Changing a minibinder against ribosomal protein uS8

The target is the bacterial small ribosomal subunit protein uS8.

Target sequence: MNTDPIADFLTRVRNANLAFLEETQVPFSKMKWKVAGLLKREGFIQDCREETLDDGKKIIRVWLKFAPNRVRVLSGLKRISRPGLRIYADLDDVKKYRRRFGMTVLSTSKGILSDKDALQQKIGGEVLCQVW

Starting binder sequence: HHLSKEEQKAELIREYKKERDELIKQYEEEYRKKYEELAKEDDDPEELRREYEEALAEMIQIIRDAYEELFREVLQ

Structure prediction before any mutation:
């Protein structure tokens, strides 16, 4: 049983990134899918696709992104809110969690947003993770 | 006279150092452009500058570390 699916997603991406693997796979969930989509949009990963395996299990396949000569584009990932201790940011708090050279990912009433998008839409939410 | 094995390694390292320096220049320019754009509207200029300097320094170190490993592989 996976009690923190976002942490599992981040760990699998981190491990693949550290090992210079072209790709990795993660059990599918809609929230993970939206987080992966933000990572792709903001240039932290090369691609992500939903797939169904031969045994019927759904996954997200994530393609990692590297610059020439094994330079990692994704430098770090950090889980902020956890099931045992949820972290919420109102609009003022979002500025405290922002990363100008990176991204903070929030779960809001308007969906999964970056800190930049959340500030533009003037909305807070649960601070899921940070990447850079 | 053909290049010796040692001369071939030295030439390859020189080429990789040039590539490393060009990559660093590219990241310096991209980070500077992002910093300048953010600085137009940012509400905490000192925090922005600190983040910029730290992020750029980290990226440069990542590039240098990657190429040092590559140099070790060439010389092996």
């Amino acid at each position: 049983m996976n009690t923190d699916p976002i942490a599992d997603f981040l760990t699998r991406v981190r491990n693949a990134n550290l090992a210079f693997l072209e790709e990795t796979q993660v059990p599918f969930s809609k929230m993970k899918w939206k987080v992966a989509g933000l990572l792709k949009r903001e240039g932290f990963i090369q691609d992500c696709r939903e797939e169904t395996l031969d045994d019927g299990k759904k996954i997200i396949r994530v393609w990692l992104k590297f610059a020439p000569n094994r330079v990692r584009v994704l430098s770090g990932l950090k889980r902020i809110s956890r099931p045992g201790l949820r972290i919420y940011a109102d609009l003022d708090d979002v500025k405290k969690y922002r990363r100008r050279f990176g991204m903070t990912v929030l779960s809001t009433s308007k969906g999964i947003l970056s800190d930049k998008d959340a500030l533009q839409q003037k909305i807070g939410g649960e601070v899921l993770c940070q990447v850079w | 006279h053909h290049l010796s094995k040692e001369e071939q390694k030295a030439e390859l390292i020189r080429e990789y150092k040039k590539e490393r320096d060009e990559l660093i220049k590219q990241y310096e320019e991209e980070y500077r452009k992002k910093y300048e754009e953010l600085a137009k509207e940012d509400d905490d200029p000192e925090e922005l500058r600190r983040e910029y300097e730290e992020a750029l320094a980290e990226m440069i170190q990542i590039i240098r570390d990657a190429y040092e490993e590559l140099f070790r592989e060439v010389l092996q």

Every structure here is computed, and every outcome comes from comparing predicted interfaces rather than from measurement.

What happens when E19T puts threonine in place of a glutamate on the binder's first helix?

Prediction: Predicted affinity is higher, and this candidate becomes the incumbent, the design on which further changes are made. Glu19 hydrogen-bonds to target Asn69, whereas the shorter Thr19 only grazes that residue and target Pro68. Meanwhile, binder Tyr67 gains a hydrogen bond to the Pro68 backbone and packs against target Val71. The smaller side chain may let this target loop settle closer.

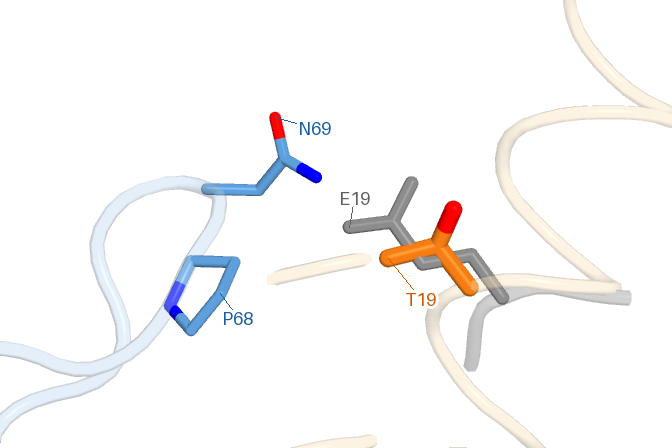
E19T beside target Pro68 and Asn69, with the old side chain gray, the new one orange and target residues blue. These views use one predicted model apiece and draw its polar contacts as dashes; the text follows the consensus of the predictions, so the two can differ.

How does the binder fare with A66V and Y67F together on its second helix?

Prediction: The pair gives much lower predicted affinity. Phenylalanine lacks the hydroxyl of Tyr67, and the hydrogen bonds to target Pro68 and Asn69 disappear. Neither new residue keeps a stable contact, and the binder shifts, bringing its Leu23 and Tyr27 against target Leu18. The missing hydroxyl, the added bulk of valine or both could be responsible.

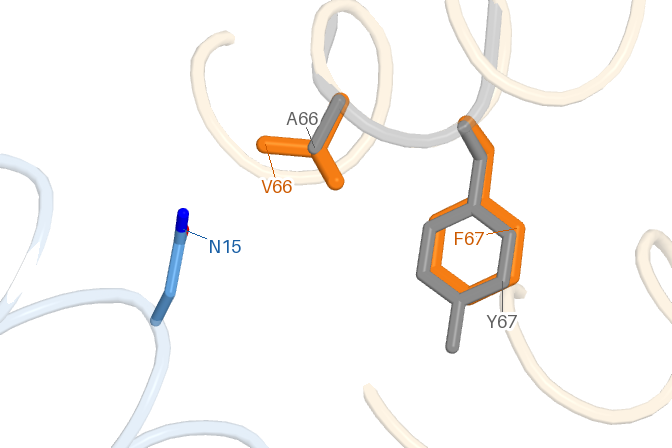
A66V and Y67F with target Asn15, the old binder overlaid on the new pose.

What does A55V do in the second helix?

Prediction: Predicted affinity is far lower. Ala55 rests against target Phe101, and with valine there the binder has no reliable placement on the target. A branched side chain probably takes up room that the aromatic ring needs, and valine also suits a helix less well than alanine.

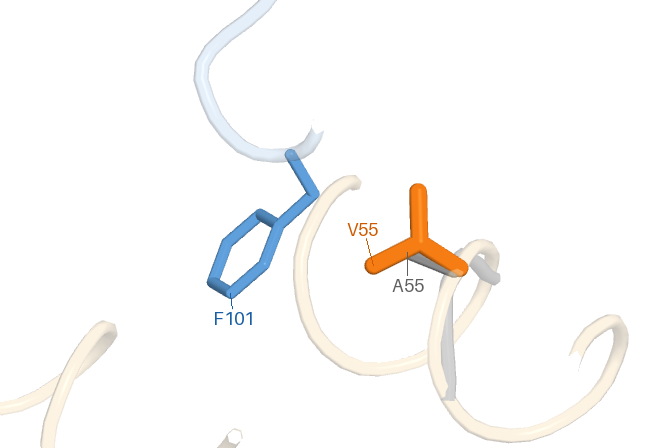
A55V and target Phe101, with the candidate overlaid on the earlier pose.

What if L23Y brings an aromatic ring to the first helix?

Prediction: This candidate has much lower predicted affinity. Leu23 lies against target Ala67, Pro68 and Val71, and Tyr23 loses the Val71 contact. Binder Tyr67 also gives up its hydrogen bond to Pro68, and binder Tyr16 and Asp42 lose packing, although binder Glu51 gains contact with target Phe101. The rigid ring seems to fit this loop less well than leucine.

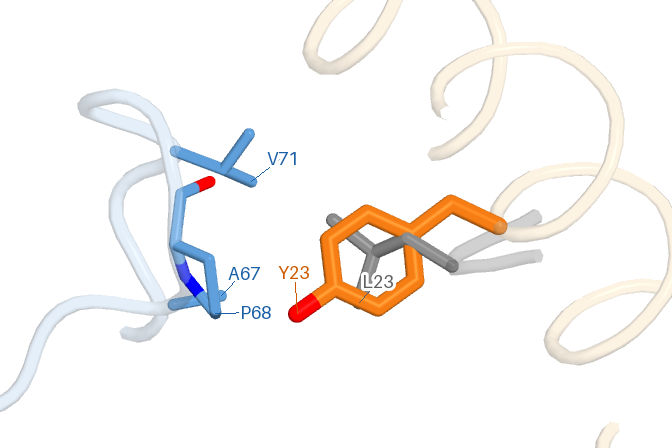
L23Y with target Ala67, Pro68 and Val71.

What follows from E51N, which swaps a second-helix glutamate for asparagine?

Prediction: Predicted affinity drops steeply. Glu51 lies along target Arg100, forms a salt bridge with it and hydrogen-bonds to its backbone. With Asn51, no dependable bound arrangement emerges. Asparagine is shorter and neutral, so it likely lacks both the reach and the charge for this role.

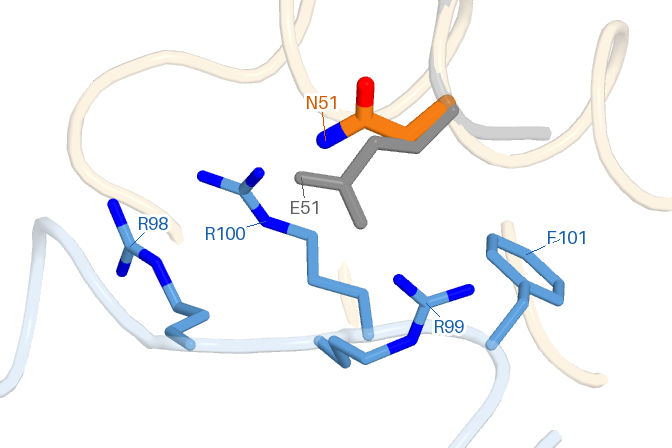
E51N overlaid on the earlier pose, with target Arg98, Arg99, Arg100 and Phe101.

How does L70W, near the end of the second helix, compare with the incumbent?

Prediction: Its predicted affinity is lower. Trp70 sits against target Asn69 just as leucine does, but binder Tyr67 loses its hydrogen bond to target Pro68 and its packing with target Val71. The large indole finds no new partner and may disturb its neighbour.

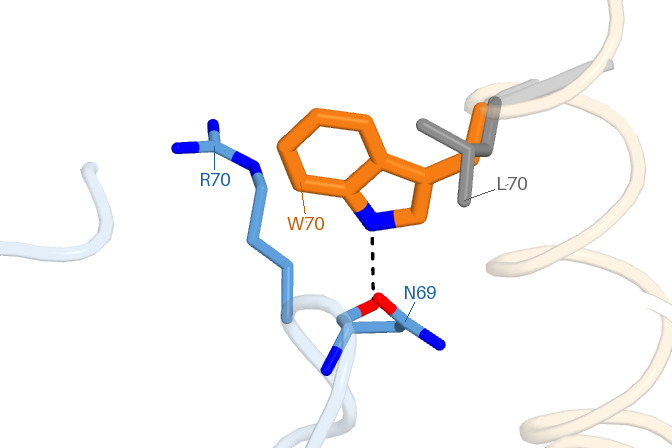
L70W beside target Asn69 and Arg70.

What comes of combining E22R on the first helix with M59K on the second?

Prediction: Predicted affinity is higher, and both changes join E19T in the incumbent. Met59 only brushes the target, while Lys59 hydrogen-bonds to target Ser75 and the backbone of target Val73. Binder Leu38 gains contact with target Arg100, and binder Glu51 with target Phe101, though binder Leu23 leaves target Pro68. Position 22 has no lasting contact before or after. The lysine's amino group is thus the likelier cause, but neither change is tested alone.

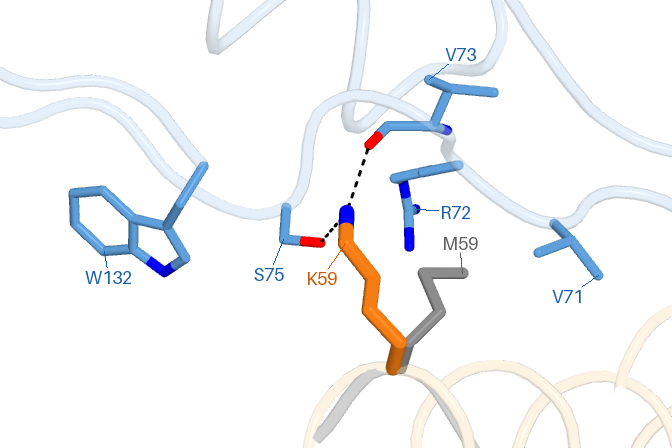
M59K with target Val71, Arg72, Val73, Ser75 and Trp132.

What is the effect of L48W, early in the second helix?

Prediction: The change leaves predicted affinity much lower. Leu48 touches target Arg100, and Trp48 reaches target Phe101 as well. However, binder Leu38 loses its packing with both, and binder Glu51 no longer rests on Phe101. Tryptophan appears to win its contact by displacing side chains that already fit.

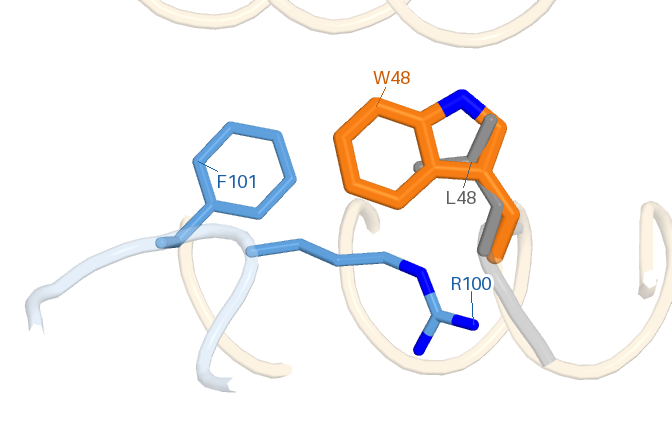
L48W beside target Arg100 and Phe101.

What if E47D and E51M replace two second-helix glutamates at once?

Prediction: Predicted affinity is far lower than the incumbent's. Glu47 forms salt bridges with target Arg98 and Arg100, while Asp47 pairs with target Arg99 in a shifted pose. Met51 cannot reproduce the glutamate's salt bridge to Arg100 or its hydrogen bonds to the target backbone, and hardly meets the loop. Binder Lys34 and Leu38 also lose contacts with Arg100. Given the E51N result, losing Glu51 is a plausible main cause.

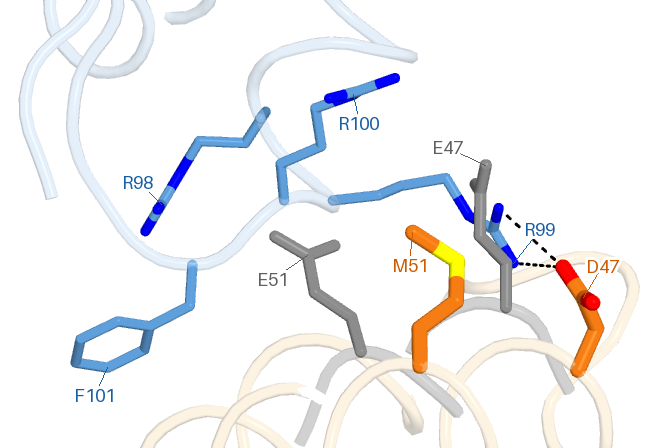
E47D and E51M with target Arg98, Arg99, Arg100 and Phe101.

How do the charge reversals K34E and E47R, one on each helix, play out?

Prediction: Together they make predicted affinity much lower. Glu34 still lies against target Phe101 but lacks the lysine's hydrogen bond to the backbone of target Arg100. Arg47 puts a positive charge beside Arg100, where glutamate offers a salt bridge, and binder Asp43 loses its pairing with target Arg98. Repulsion probably contributes, though the two changes cannot be separated.

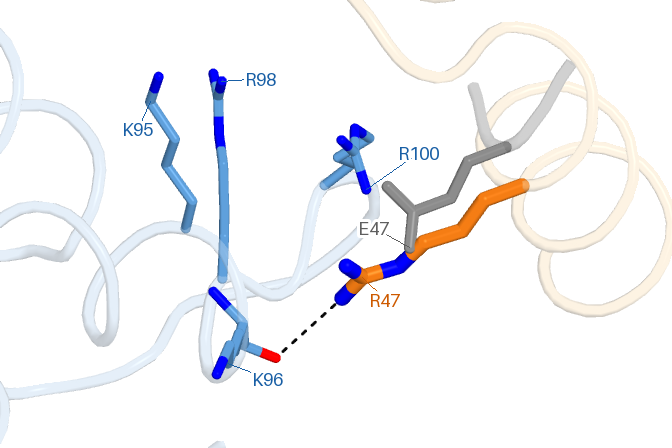
E47R with target Lys95, Lys96, Arg98 and Arg100.

What about E51V with L70M, far apart on the second helix?

Prediction: Predicted affinity falls sharply. The binder cannot be placed with confidence, so the new contacts are unknown. Methionine is a mild substitute for Leu70 against target Asn69, whereas valine removes the carboxylate that engages target Arg100 and the backbone of target Phe101. That makes E51V the stronger suspect.

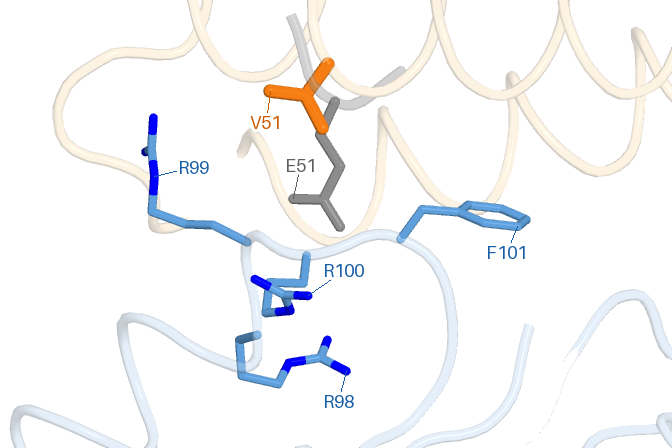
E51V with target Arg98, Arg99, Arg100 and Phe101.

And if E51V is paired with D43W, in the loop between the binder's helices?

Prediction: Here too, predicted affinity is much lower. Asp43 forms salt bridges with target Lys95 and Arg98, while Trp43 leans on target Arg98 and Arg99. Val51 touches Arg99 and target Phe101 but makes none of the glutamate's polar contacts. Nonpolar packing seems a poor trade for charge pairing on this basic surface, even with a new salt bridge from binder Glu41 to Arg98.

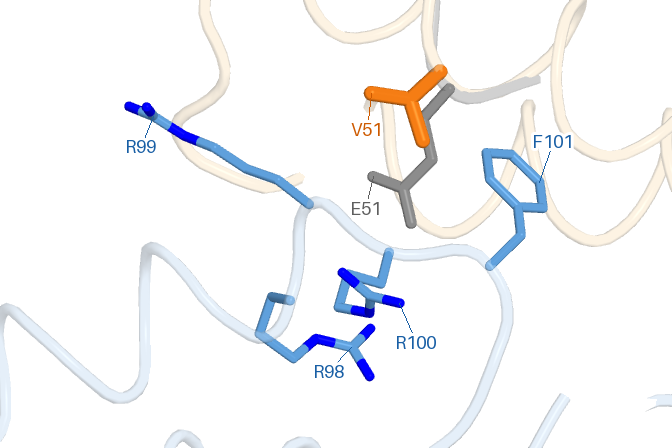
E51V beside the target stretch from Arg98 to Phe101.

What does I63M do on the second helix?

Prediction: It lowers predicted affinity. Ile63 makes only glancing contact with target Val71 in the incumbent, and the longer, more flexible Met63 packs against it more fully. The contacts do not explain the loss.

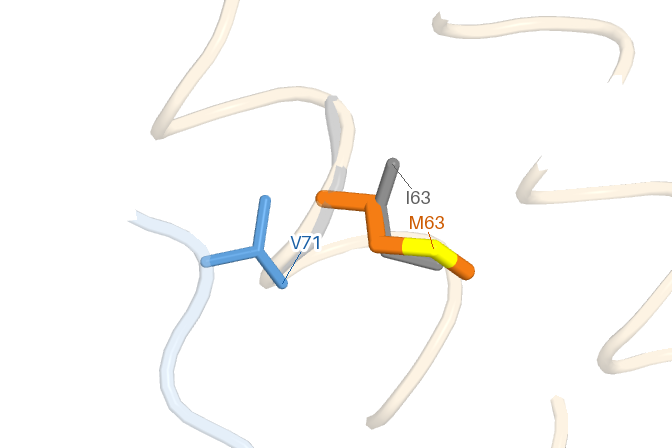
I63M beside target Val71.

How does E47D behave on its own?

Prediction: Predicted affinity is about the same, and the incumbent keeps Glu47. The shorter Asp47 retains the salt bridge to target Arg100 but not the one to target Arg98, and neither it nor binder Asp42 packs against Arg100. An acid that reaches Arg100 appears sufficient. This also suggests that the earlier loss with E47D and E51M depends on the methionine.

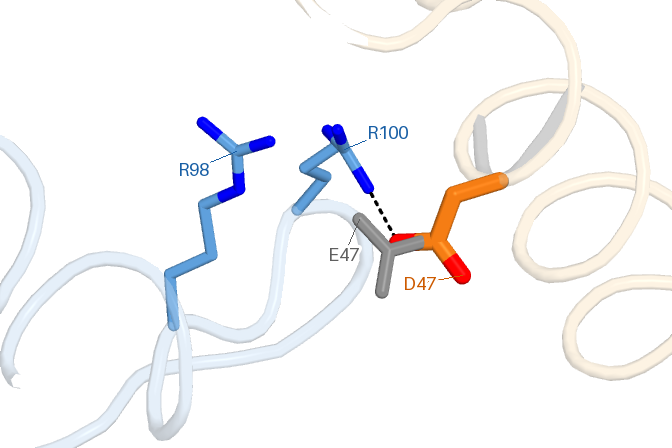
E47D with target Arg98 and Arg100.

What happens when E58F places phenylalanine midway along the second helix?

Prediction: There is little change in predicted affinity, so Glu58 stays. The glutamate hydrogen-bonds to target Trp132, whereas Phe58 lies against that residue and target Ser75, both on strands. The new packing may roughly repay the lost hydrogen bond.

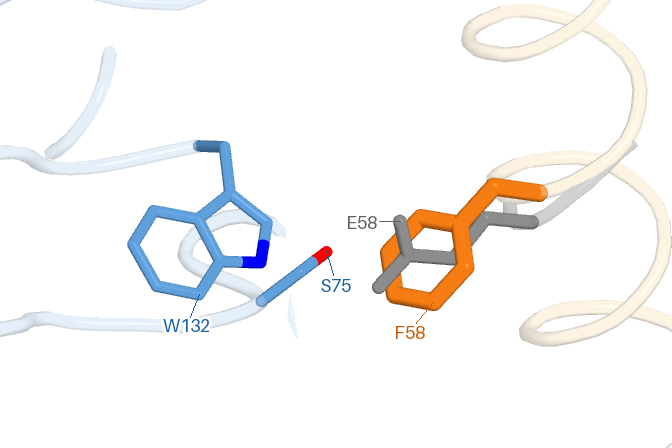
E58F beside target Ser75 and Trp132.

Where does A66H, further along that helix, leave the binder?

Prediction: Predicted affinity is essentially unchanged, and the change is not kept. Ala66 only skims the target, while His66 packs against target Phe20 and Val71 and hydrogen-bonds to the backbone of target Asn69. There appears to be room for a larger residue, but the cost of partly burying a polar ring may offset the added contacts.

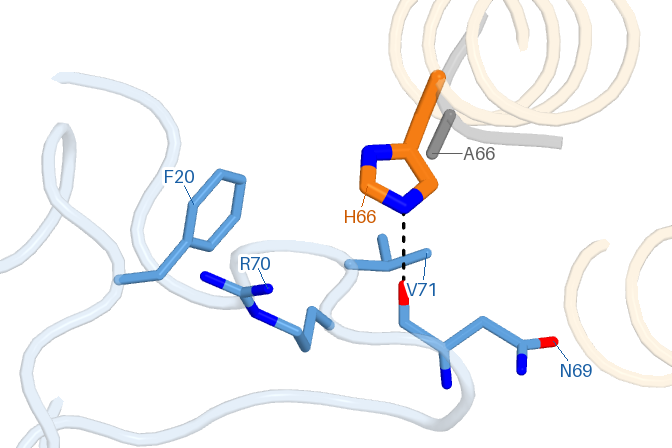
A66H with target Phe20, Asn69, Arg70 and Val71.

What if Y67N trades a second-helix tyrosine for a small amide?

Prediction: The candidate has higher predicted affinity and becomes the incumbent. Asn67 keeps the tyrosine's hydrogen bond and packing with target Asn69, while giving up target Pro68 and Val71. Binder Tyr16 switches from packing against Asn69 to a backbone hydrogen bond with it, binder Thr19 now rests against it, and binder Asp43 gains packing with target Lys95. A compact polar residue may let Asn69 nestle between the helices.

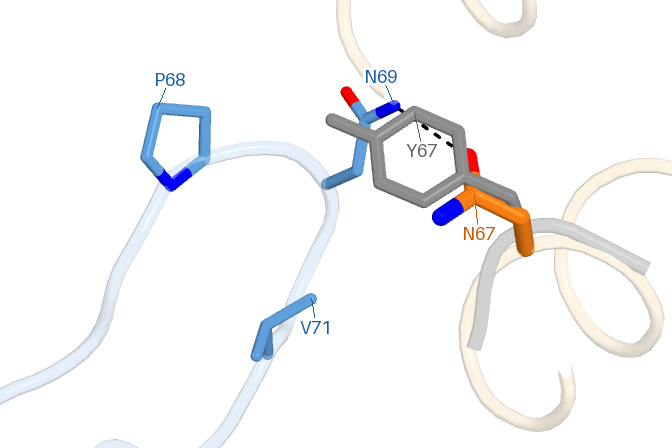
Y67N with target Pro68, Asn69 and Val71.

How does the binder respond to Y35K on its first helix?

Prediction: Predicted affinity is far lower, and Tyr35 stays. The tyrosine has only slight contact with target Phe101, yet with lysine the binder's position becomes uncertain. Direct contact does not account for so large an effect. The ring may instead support the helices around Phe101, or the added positive charge may be unwelcome near the target's arginines.

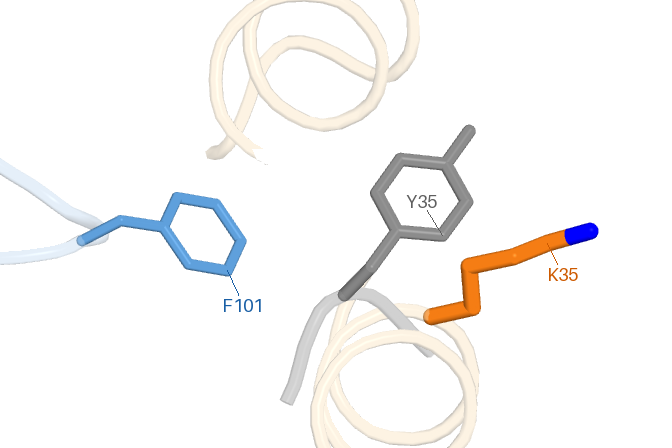
Y35K and target Phe101, with the candidate overlaid on the earlier pose.

The best design overall carries E19T, E22R, M59K and Y67N, and its predicted affinity is much higher than that of the starting binder.

Final binder sequence: HHLSKEEQKAELIREYKKTRDRLIKQYEEEYRKKYEELAKEDDDPEELRREYEEALAEKIQIIRDANEELFREVLQ

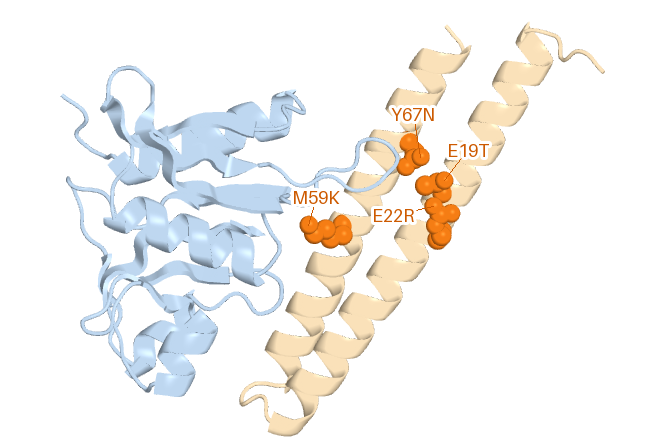
The final complex, with the target pale blue, the binder pale orange and side chains that differ from the start as orange spheres.

What does this target want from a binder?

The predictions favor acidic side chains facing target Lys95, Arg98 and Arg100, supplied by binder Asp42, Asp43, Glu47 and Glu51. Position 47 accepts either acid, while every candidate that replaces Glu51 has much lower predicted affinity. Next door, target Phe101 is surrounded by binder Tyr31, Lys34, Leu38, Tyr52 and Ala55. Here the predictions favor keeping alanine at 55, leucine at 48 and tyrosine at 35.

Around target Asn69, they favor small polar residues, threonine at binder position 19 and asparagine at 67, with binder Leu23, Ile63 and Leu70 providing aliphatic packing along that loop. Binder Lys59, introduced together with Arg22, adds hydrogen bonds to target Val73 and Ser75. Binder positions 58 and 66 tolerate the rings tried there without clear benefit.

The predictions argue against stripping or reversing the negative charge opposite the target's basic loop, and against bulkier residues at binder positions 23, 48, 55 and 70. A new contact alone does not ensure higher predicted affinity, especially when neighbouring residues lose theirs.